# Fitting a helical minibinder to BolA

How can a small protein grip a surface where hydrophobic side chains lie among positive charges, histidines and exposed backbone? Covering the greasy parts also takes water away from polar neighbours, which then need new partners. This is the problem posed by our target, the DNA-binding transcriptional regulator BolA from Haemophilus influenzae.

Target sequence: MSIQQIIEQKIQKEFQPHFLAIENESHLHHSNRGSESHFKCVIVSADFKNIRKVQRHQRIYQLLNEELNHSIHALALHLFTPEEWKAQNETVPHSTKCAGIGR

Starting binder, 88 residues: SAEEDHRIVLGMMEDLARAYDSLLNEESKAVVREVLRRAEAAGPSVARQKELLAFARQKFREAPPEATEFRDLLKRWISLIEVFLDDQ

Modelled complex:
Amino acid sequence: MSIQQIIEQKIQKEFQPHFLAIENESHLHHSNRGSESHFKCVIVSADFKNIRKVQRHQRIYQLLNEELNHSIHALALHLFTPEEWKAQNETVPHSTKCAGIGR
Amino acid sequence: SAEEDHRIVLGMMEDLARAYDSLLNEESKAVVREVLRRAEAAGPSVARQKELLAFARQKFREAPPEATEFRDLLKRWISLIEVFLDDQ
């Protein structure tokens, strides 16, 4: 099972998210850990309601602790309630790292 | 609380540094240690965390373009510091 599939399964089980997108960004980096080292995650879940943004990040870091210590180097997180997600027209900032401008 | 948020952010910054350690050269590791020292010393102070943010952003601007993993770590750290400040 790929690292991306493991991450997806853990997030689905824990948060049952309204929306989940996981993007492998490893191709934007030169890494000696192979093709599954850098991920971007957009997670939209009602479970984030009334939770401070720092605490939302902490919950993800705790859920994926094993993967962060052994498999992945970086995890870019965009964490919203459904209400927050709708308020920004269901979009996230585009990543411009290494792949150039405007990816 | 700001004190709890600071402890959480510092811990996440330390975890990220550990994940990147094998990818960084010694010059980058020295900057990593200095940023972490400043992060811990800043504590929950909004003013000191803003100074830390400015320092981290300056180190990102100074980093060679080819130091891709070091620059990525700094970007992740900058984002976490911004998340802390946003909660205040």
């Amino acid at each position: 099972m790929s690292i991306q599939q493991i991450i997806e399964q853990k997030i689905q089980k824990e948060f049952q998210p309204h929306f989940l997108a996981i993007e492998n960004e490893s191709h934007l980096h030169h890494s000696n850990r192979g093709s599954e080292s850098h991920f971007k995650c957009v997670i939209v879940s009602a479970d984030f309601k009334n939770i401070r943004k720092v605490q939302r990040h902490q919950r993800i870091y705790q859920l994926l602790n094993e993967e962060l210590n052994h498999s992945i180097h970086a995890l870019a997180l965009h964490l919203f309630t459904p209400e927050e997600w709708k308020a920004q027209n269901e979009t996230v900032p585009h990543s411009t790292k290494c792949a150039g401008i405007g990816r | 609380s700001a004190e709890e948020d600071h402890r959480i952010v510092l811990g996440m910054m330390e975890d990220l540094a550990r994940a990147y350690d094998s990818l960084l050269n010694e010059e980058s590791k020295a900057v990593v240690r200095e940023v972490l020292r400043r992060a811990e010393a800043a504590g929950p102070s909004v003013a000191r965390q803003k100074e830390l943010l400015a320092f981290a952003r300056q180190k990102f601007r100074e980093a060679p373009p080819e130091a891709t993993e070091f620059r990525d770590l700094l970007k992740r750290w900058i984002s976490l510091i911004e998340v802390f400040l946003d909660d205040q």

The binder meets BolA through its helices 1 and 4. All structures and binding effects here are predicted by computation, and none is measured in an experiment. Each variant makes its swaps in the best design so far.

## Helix 1 and its neighbours

What does Y20R do on helix 1?

Result: Predicted binding is stronger, and the swap is kept. Tyrosine rests against target His73; arginine retains that contact and adds hydrogen bonds to the backbone of target Ile72 and His73. Its long reach and hydrogen-bond donors probably suit these carbonyls, though the binder also shifts position.

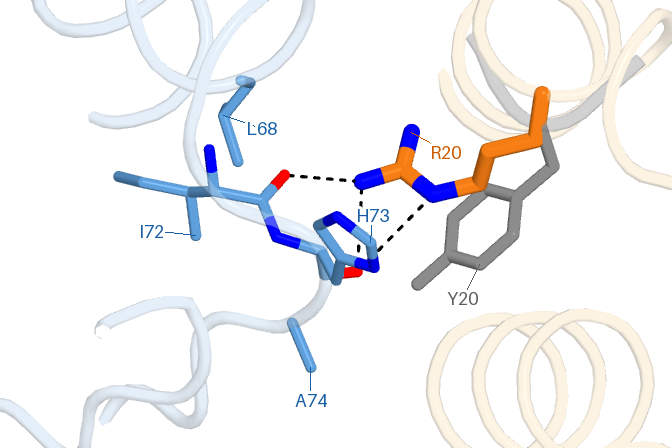
Y20R near target Leu68, Ile72 and His73, with the old binder overlaid on the new pose, the old side chain gray, the new orange and target residues blue. Here and below, any dashes link polar atoms that lie close in one sampled model; only those that persist from model to model count as bonds in the text.

How does I8Y on helix 1 fare with L80I and F84Y on helix 4?

Result: The variant comes out behind in the prediction. Binder Tyr8 adds target Gln55 to its neighbours, Tyr84 settles against target Val54, and position 80 still grazes target Tyr61. However, binder Arg20 loses a backbone bond, which may outweigh the added packing.

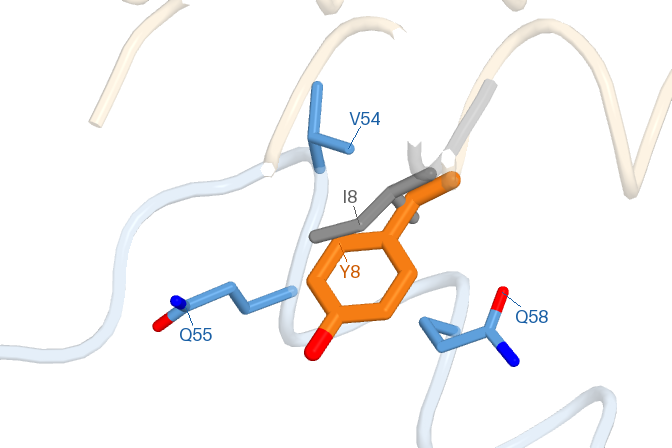
I8Y beside target Val54, Gln55 and Gln58.

What about D5W and I8T on helix 1, together with F84D?

Result: The modelled interaction gets far weaker. No reliable placement of the binder emerges, so the new contacts are unknown. Removing binder Asp5's salt bridge to target Arg52 and putting polar groups near target Val54 are both plausible costs.

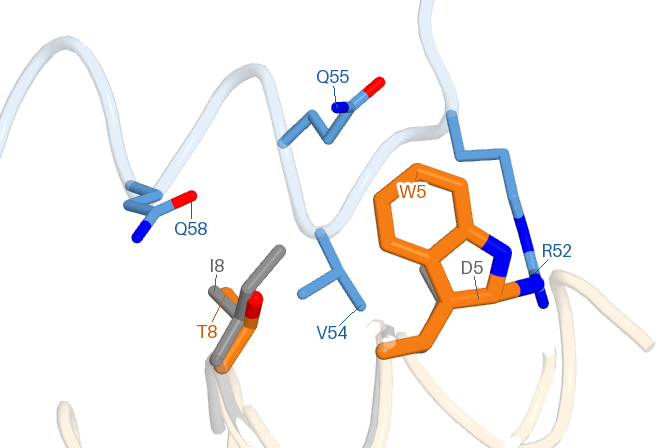
D5W and I8T with target Arg52, Val54, Gln55 and Gln58.

## Along both contact helices

Does K75Q on helix 4 make a difference?

Result: Predicted binding is about the same, so lysine stays. It only brushes target His29, whereas glutamine bonds to the backbone of target Thr96. Backbone bonds lost by binder Arg20 and Arg76 may offset that gain.

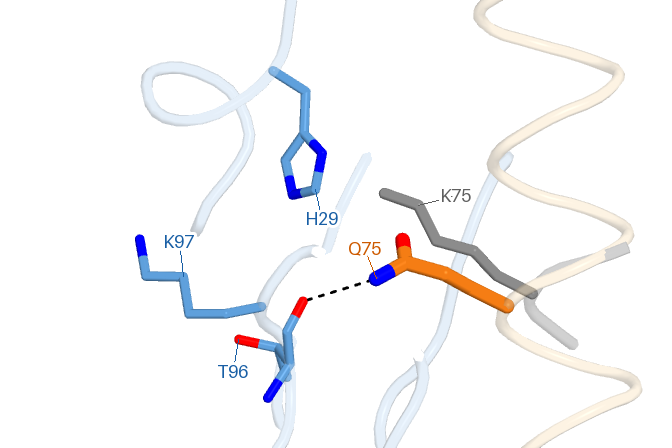
K75Q near target His29, Thr96 and Lys97.

What follows from E69H and D86Y on helix 4, plus Q88E at the tail?

Result: The combination is computed to be unfavorable. Binder position 69 loses its hydrogen bond to target His73, position 86 loses its salt bridge to target Lys53, and Glu88 finds no lasting partner. The binder also moves and its Arg20 loses backbone bonds, so no single swap can be blamed.

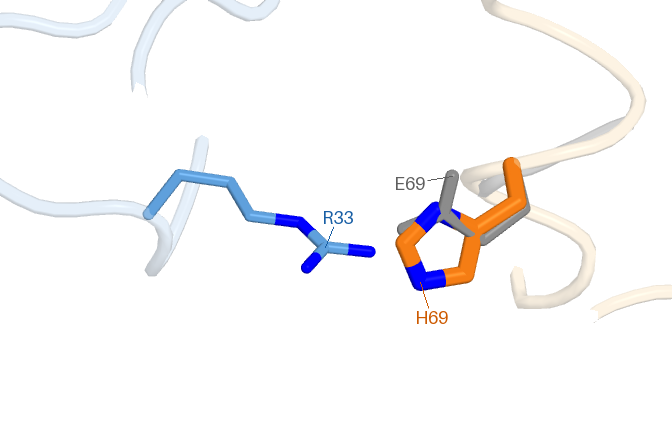
E69H near target Arg33, with the old binder overlaid on the new pose.

How does helix 1 take L16Y?

Result: The prediction is essentially level, and leucine stays. Leucine lies against target Tyr61, while tyrosine only skims target Leu68, Asn69 and His73. A new hydrogen bond from binder Glu4 to target Gln55 may help compensate.

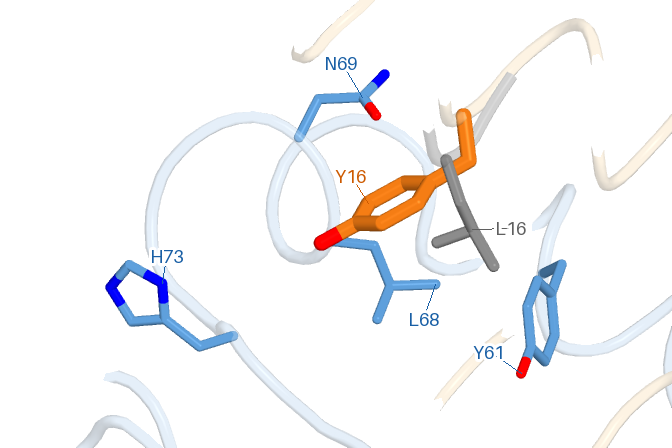
L16Y among target Tyr61, Leu68, Asn69 and His73.

What happens with R76L on helix 4?

Result: This variant is expected to be a stronger binder and is carried forward. Arginine touches target Ala74, Leu75 and Ala76 and bonds to the backbone there; leucine keeps only the Ala74 contact. Contacts alone do not explain the gain, but a neutral side chain may be cheaper to bury.

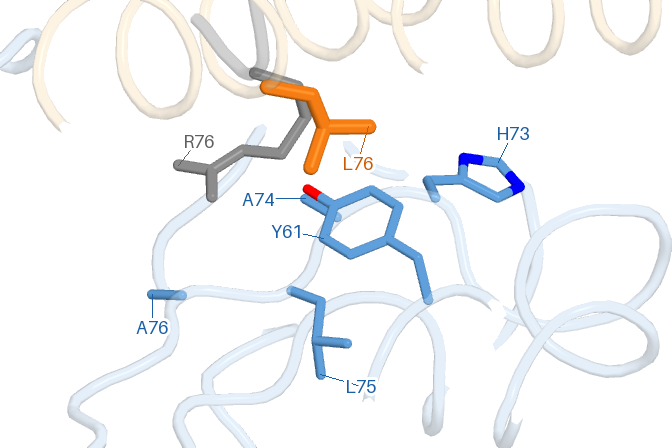
R76L beside target Ala74, Leu75 and Ala76.

What if acids become aromatics through D5W, E69Y and D87Y?

Result: Predicted binding is far weaker. The rings find packing partners, but binder positions 5 and 69 lose their salt bridges to target Arg52 and Arg33, respectively. At the end of helix 4, Tyr87 lacks aspartate's bonds to the backbone of target Lys53 and Val54. Packing apparently cannot replace this set of polar contacts.

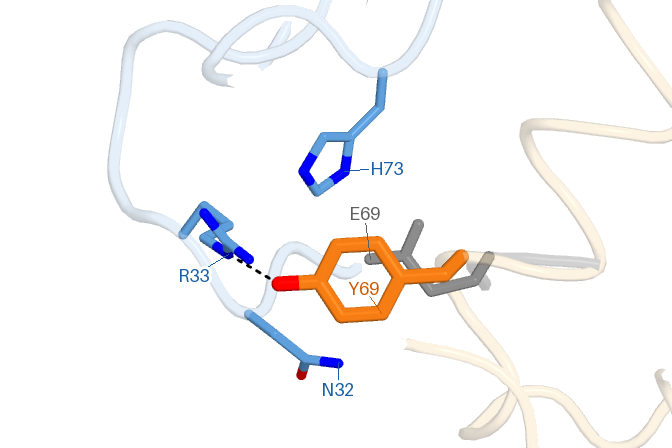
E69Y beside target Asn32, Arg33 and His73.

## The rim and the central patch

Away from the main contact helices, what does R57Y do on helix 3?

Result: The modelled interaction hardly changes, and the swap is not kept. Arginine has no regular partner, while tyrosine bonds to the backbone of target Gly102. That end of the target may be too flexible to offer much.

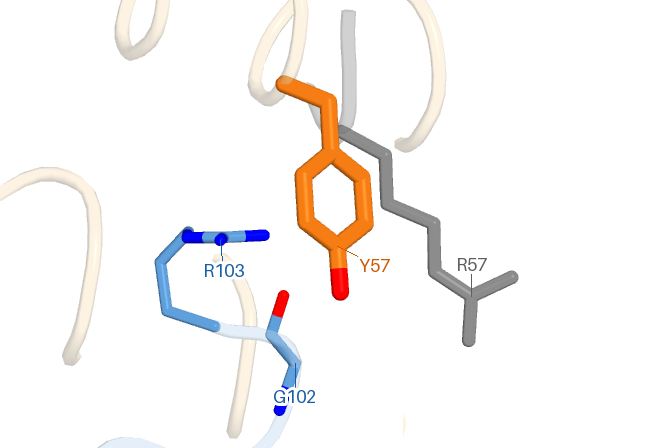
R57Y near target Gly102 and Arg103.

How does V83D fare on helix 4?

Result: It is computed to be unfavorable. Valine nestles among target Lys53, Val54 and His57. Aspartate gains a hydrogen bond to that histidine, but probably pays more to shed the water around its charge.

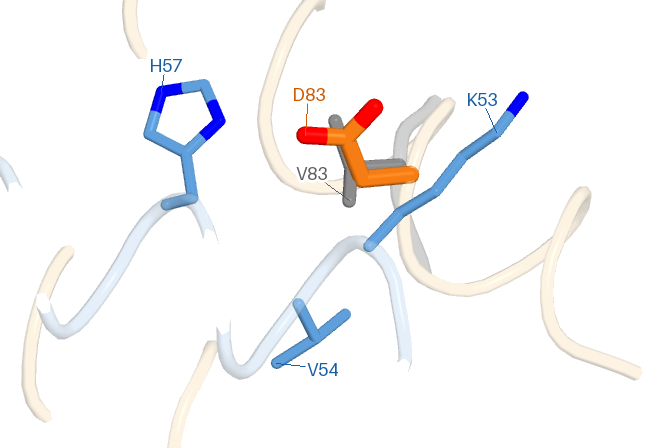
V83D among target Lys53, Val54 and His57.

Back on helix 1, what does R20M do?

Result: Predicted binding weakens. Methionine still touches target His73 but cannot donate arginine's hydrogen bonds to the backbone of target Leu68, Ile72 and His73. Together with the original tyrosine, this suggests that packing alone is worth less here.

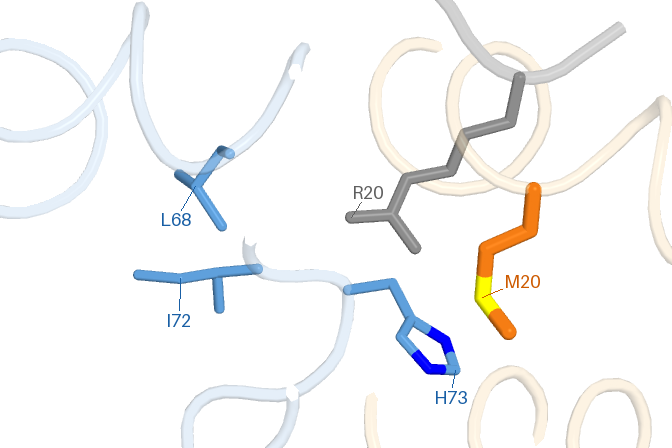
R20M beside target Leu68, Ile72 and His73.

What comes of L23E on helix 1 with T68K and D87M on helix 4?

Result: The variant falls far behind in the prediction. Binder Glu23 and Lys68 make no lasting contact, and the binder shifts. Methionine touches target Lys53 and Val54 without aspartate's backbone bonds. Losing binder Asp87 is again a suspect, though it is never swapped alone.

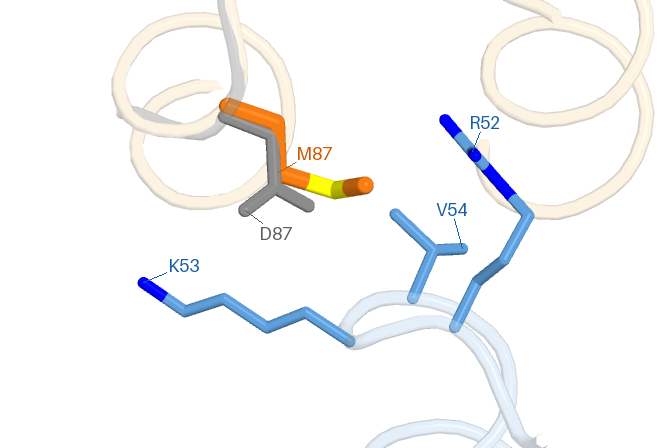
D87M near target Arg52, Lys53 and Val54, with the old binder overlaid on the new pose.

## Helix 4 and its surroundings

How about F60Y on helix 3, with K75Q and L76M on helix 4?

Result: The modelled interaction gets stronger, and all three swaps are kept. Binder positions 60 and 75 let go of target Ile101, position 75 loses its bond to target His29, and methionine covers target Ala74 as leucine does. These contacts leave the gain unexplained.

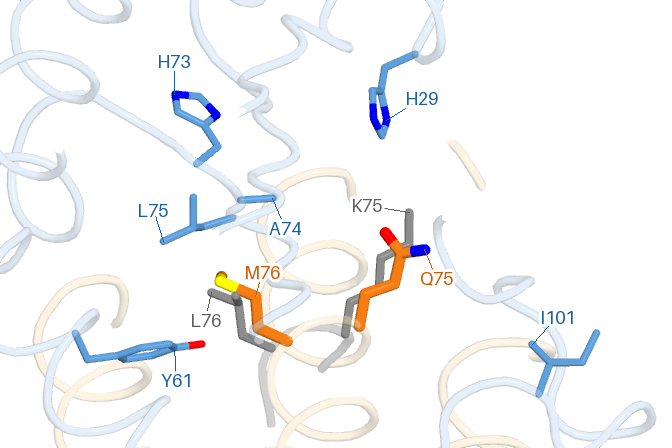
L76M and K75Q with target His29, Ala74 and Ile101.

What does a ring do at position 83, in V83Y?

Result: Predicted binding is slightly weaker. Tyrosine keeps target His57 and bonds to the backbone of target Leu77, but gives up valine's contacts with target Lys53 and Val54. The compact side chain seems to fit this patch a little better.

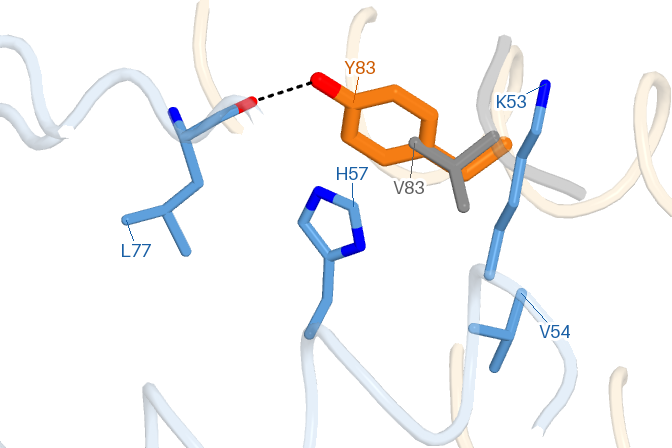
V83Y with target Lys53, Val54, His57 and Leu77.

What if M76L restores leucine on its own?

Result: The two come out about even in the prediction, and methionine stays. Both cover target Ala74. This suggests that the earlier triple swap owes little to methionine itself, without separating the roles of binder Tyr60 and Gln75.

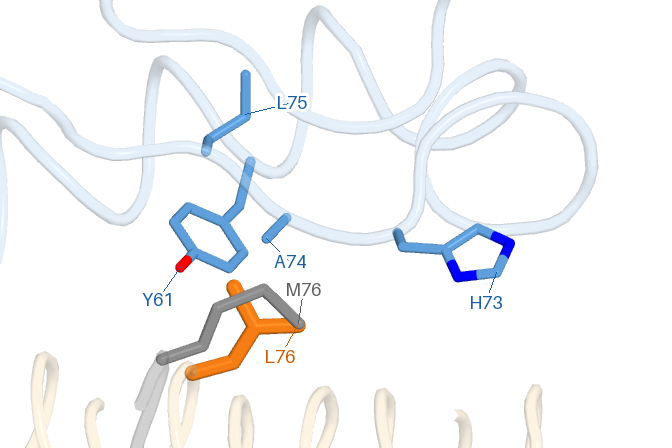
M76L near target Tyr61, His73, Ala74 and Leu75.

And if M76L comes with D72E and V83T on the same helix?

Result: This variant is expected to be a weaker binder. Binder Glu72 keeps the hydrogen bond to target His38 but loses packing there and on target Ala74, while binder Leu76 makes only glancing contacts. Threonine retains valine's neighbours but brings a hydroxyl among them. Looser packing or added polarity could be responsible.

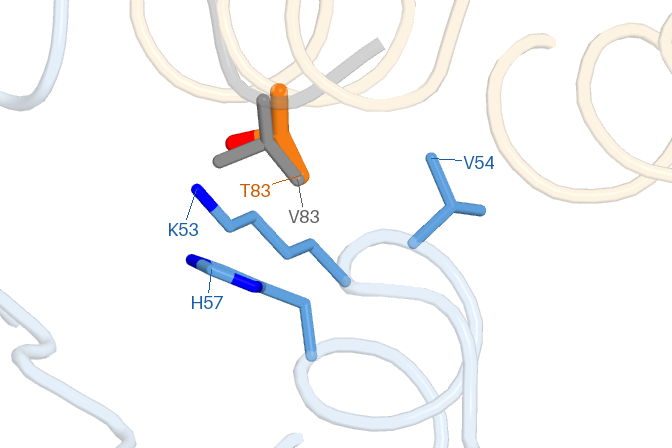
V83T among target Lys53, Val54 and His57.

## Across the binding face

What do A19N, R57W and M76Y do, on helices 1, 3 and 4?

Result: Together they are computed to be unfavorable. Asparagine adds a hydrogen bond to target Asn69, tryptophan reaches target Lys97, Cys98 and Ile101, and tyrosine still covers target Ala74. Yet binder Arg20 loses its bonds to the backbone of target Leu68 and Ile72, which may matter more.

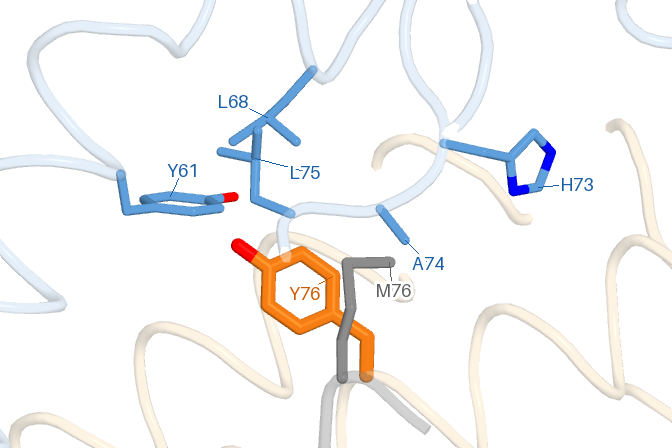
M76Y near target Tyr61, Leu68, His73 and Ala74.

Does branching matter in M12I on helix 1?

Result: Predicted binding is about unchanged, and methionine stays. Isoleucine loses contact with target His57 but keeps target Gln58 and Tyr61, which seems to be enough hydrophobic cover.

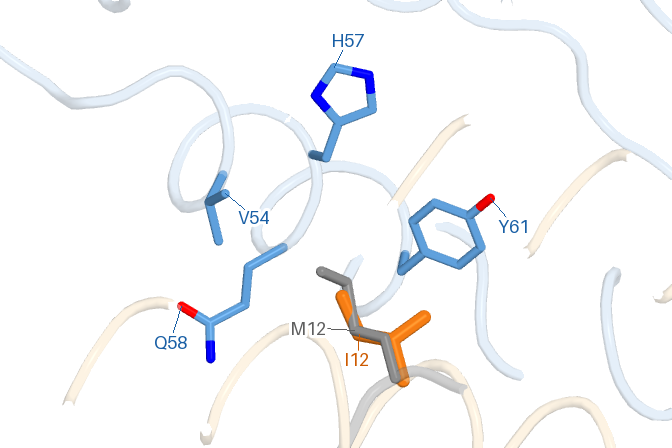
M12I beside target His57, Gln58 and Tyr61.

## The whole interface

The best design overall carries Y20R, F60Y, K75Q and R76M, the last reached by way of leucine. It comes out far ahead of the start in the prediction, with a confidently modelled interface.

Final sequence: SAEEDHRIVLGMMEDLARARDSLLNEESKAVVREVLRRAEAAGPSVARQKELLAFARQKYREAPPEATEFRDLLQMWISLIEVFLDDQ

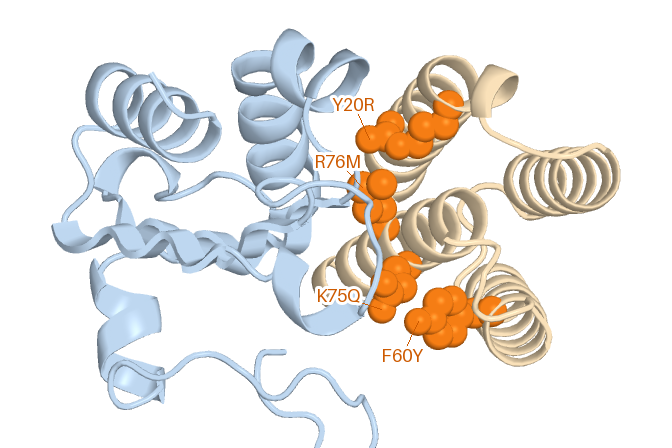
The final complex, with the target pale blue, the binder pale orange and side chains that differ from the start as orange spheres.

So what does BolA want from a binder? The predictions favor polar side chains that meet its backbone: arginine at binder position 20 for the carbonyls of target Leu68 and Ile72, and probably aspartate at 87 for the amides of target Lys53 and Val54. They also favor retaining binder Asp5, Glu69 and Asp72 opposite target Arg52, His73 and His38, respectively, although the evidence for all these acids comes from combined swaps.

Between these anchors, the predictions favor modest hydrophobic side chains on the binder: valine at 83, leucine or methionine at 76, and methionine or isoleucine at 12. They argue against putting a charge at 83, keeping arginine at 76, trading several paired acids for bulky groups, and adding rim contacts at the expense of binder Arg20's hold on the target backbone.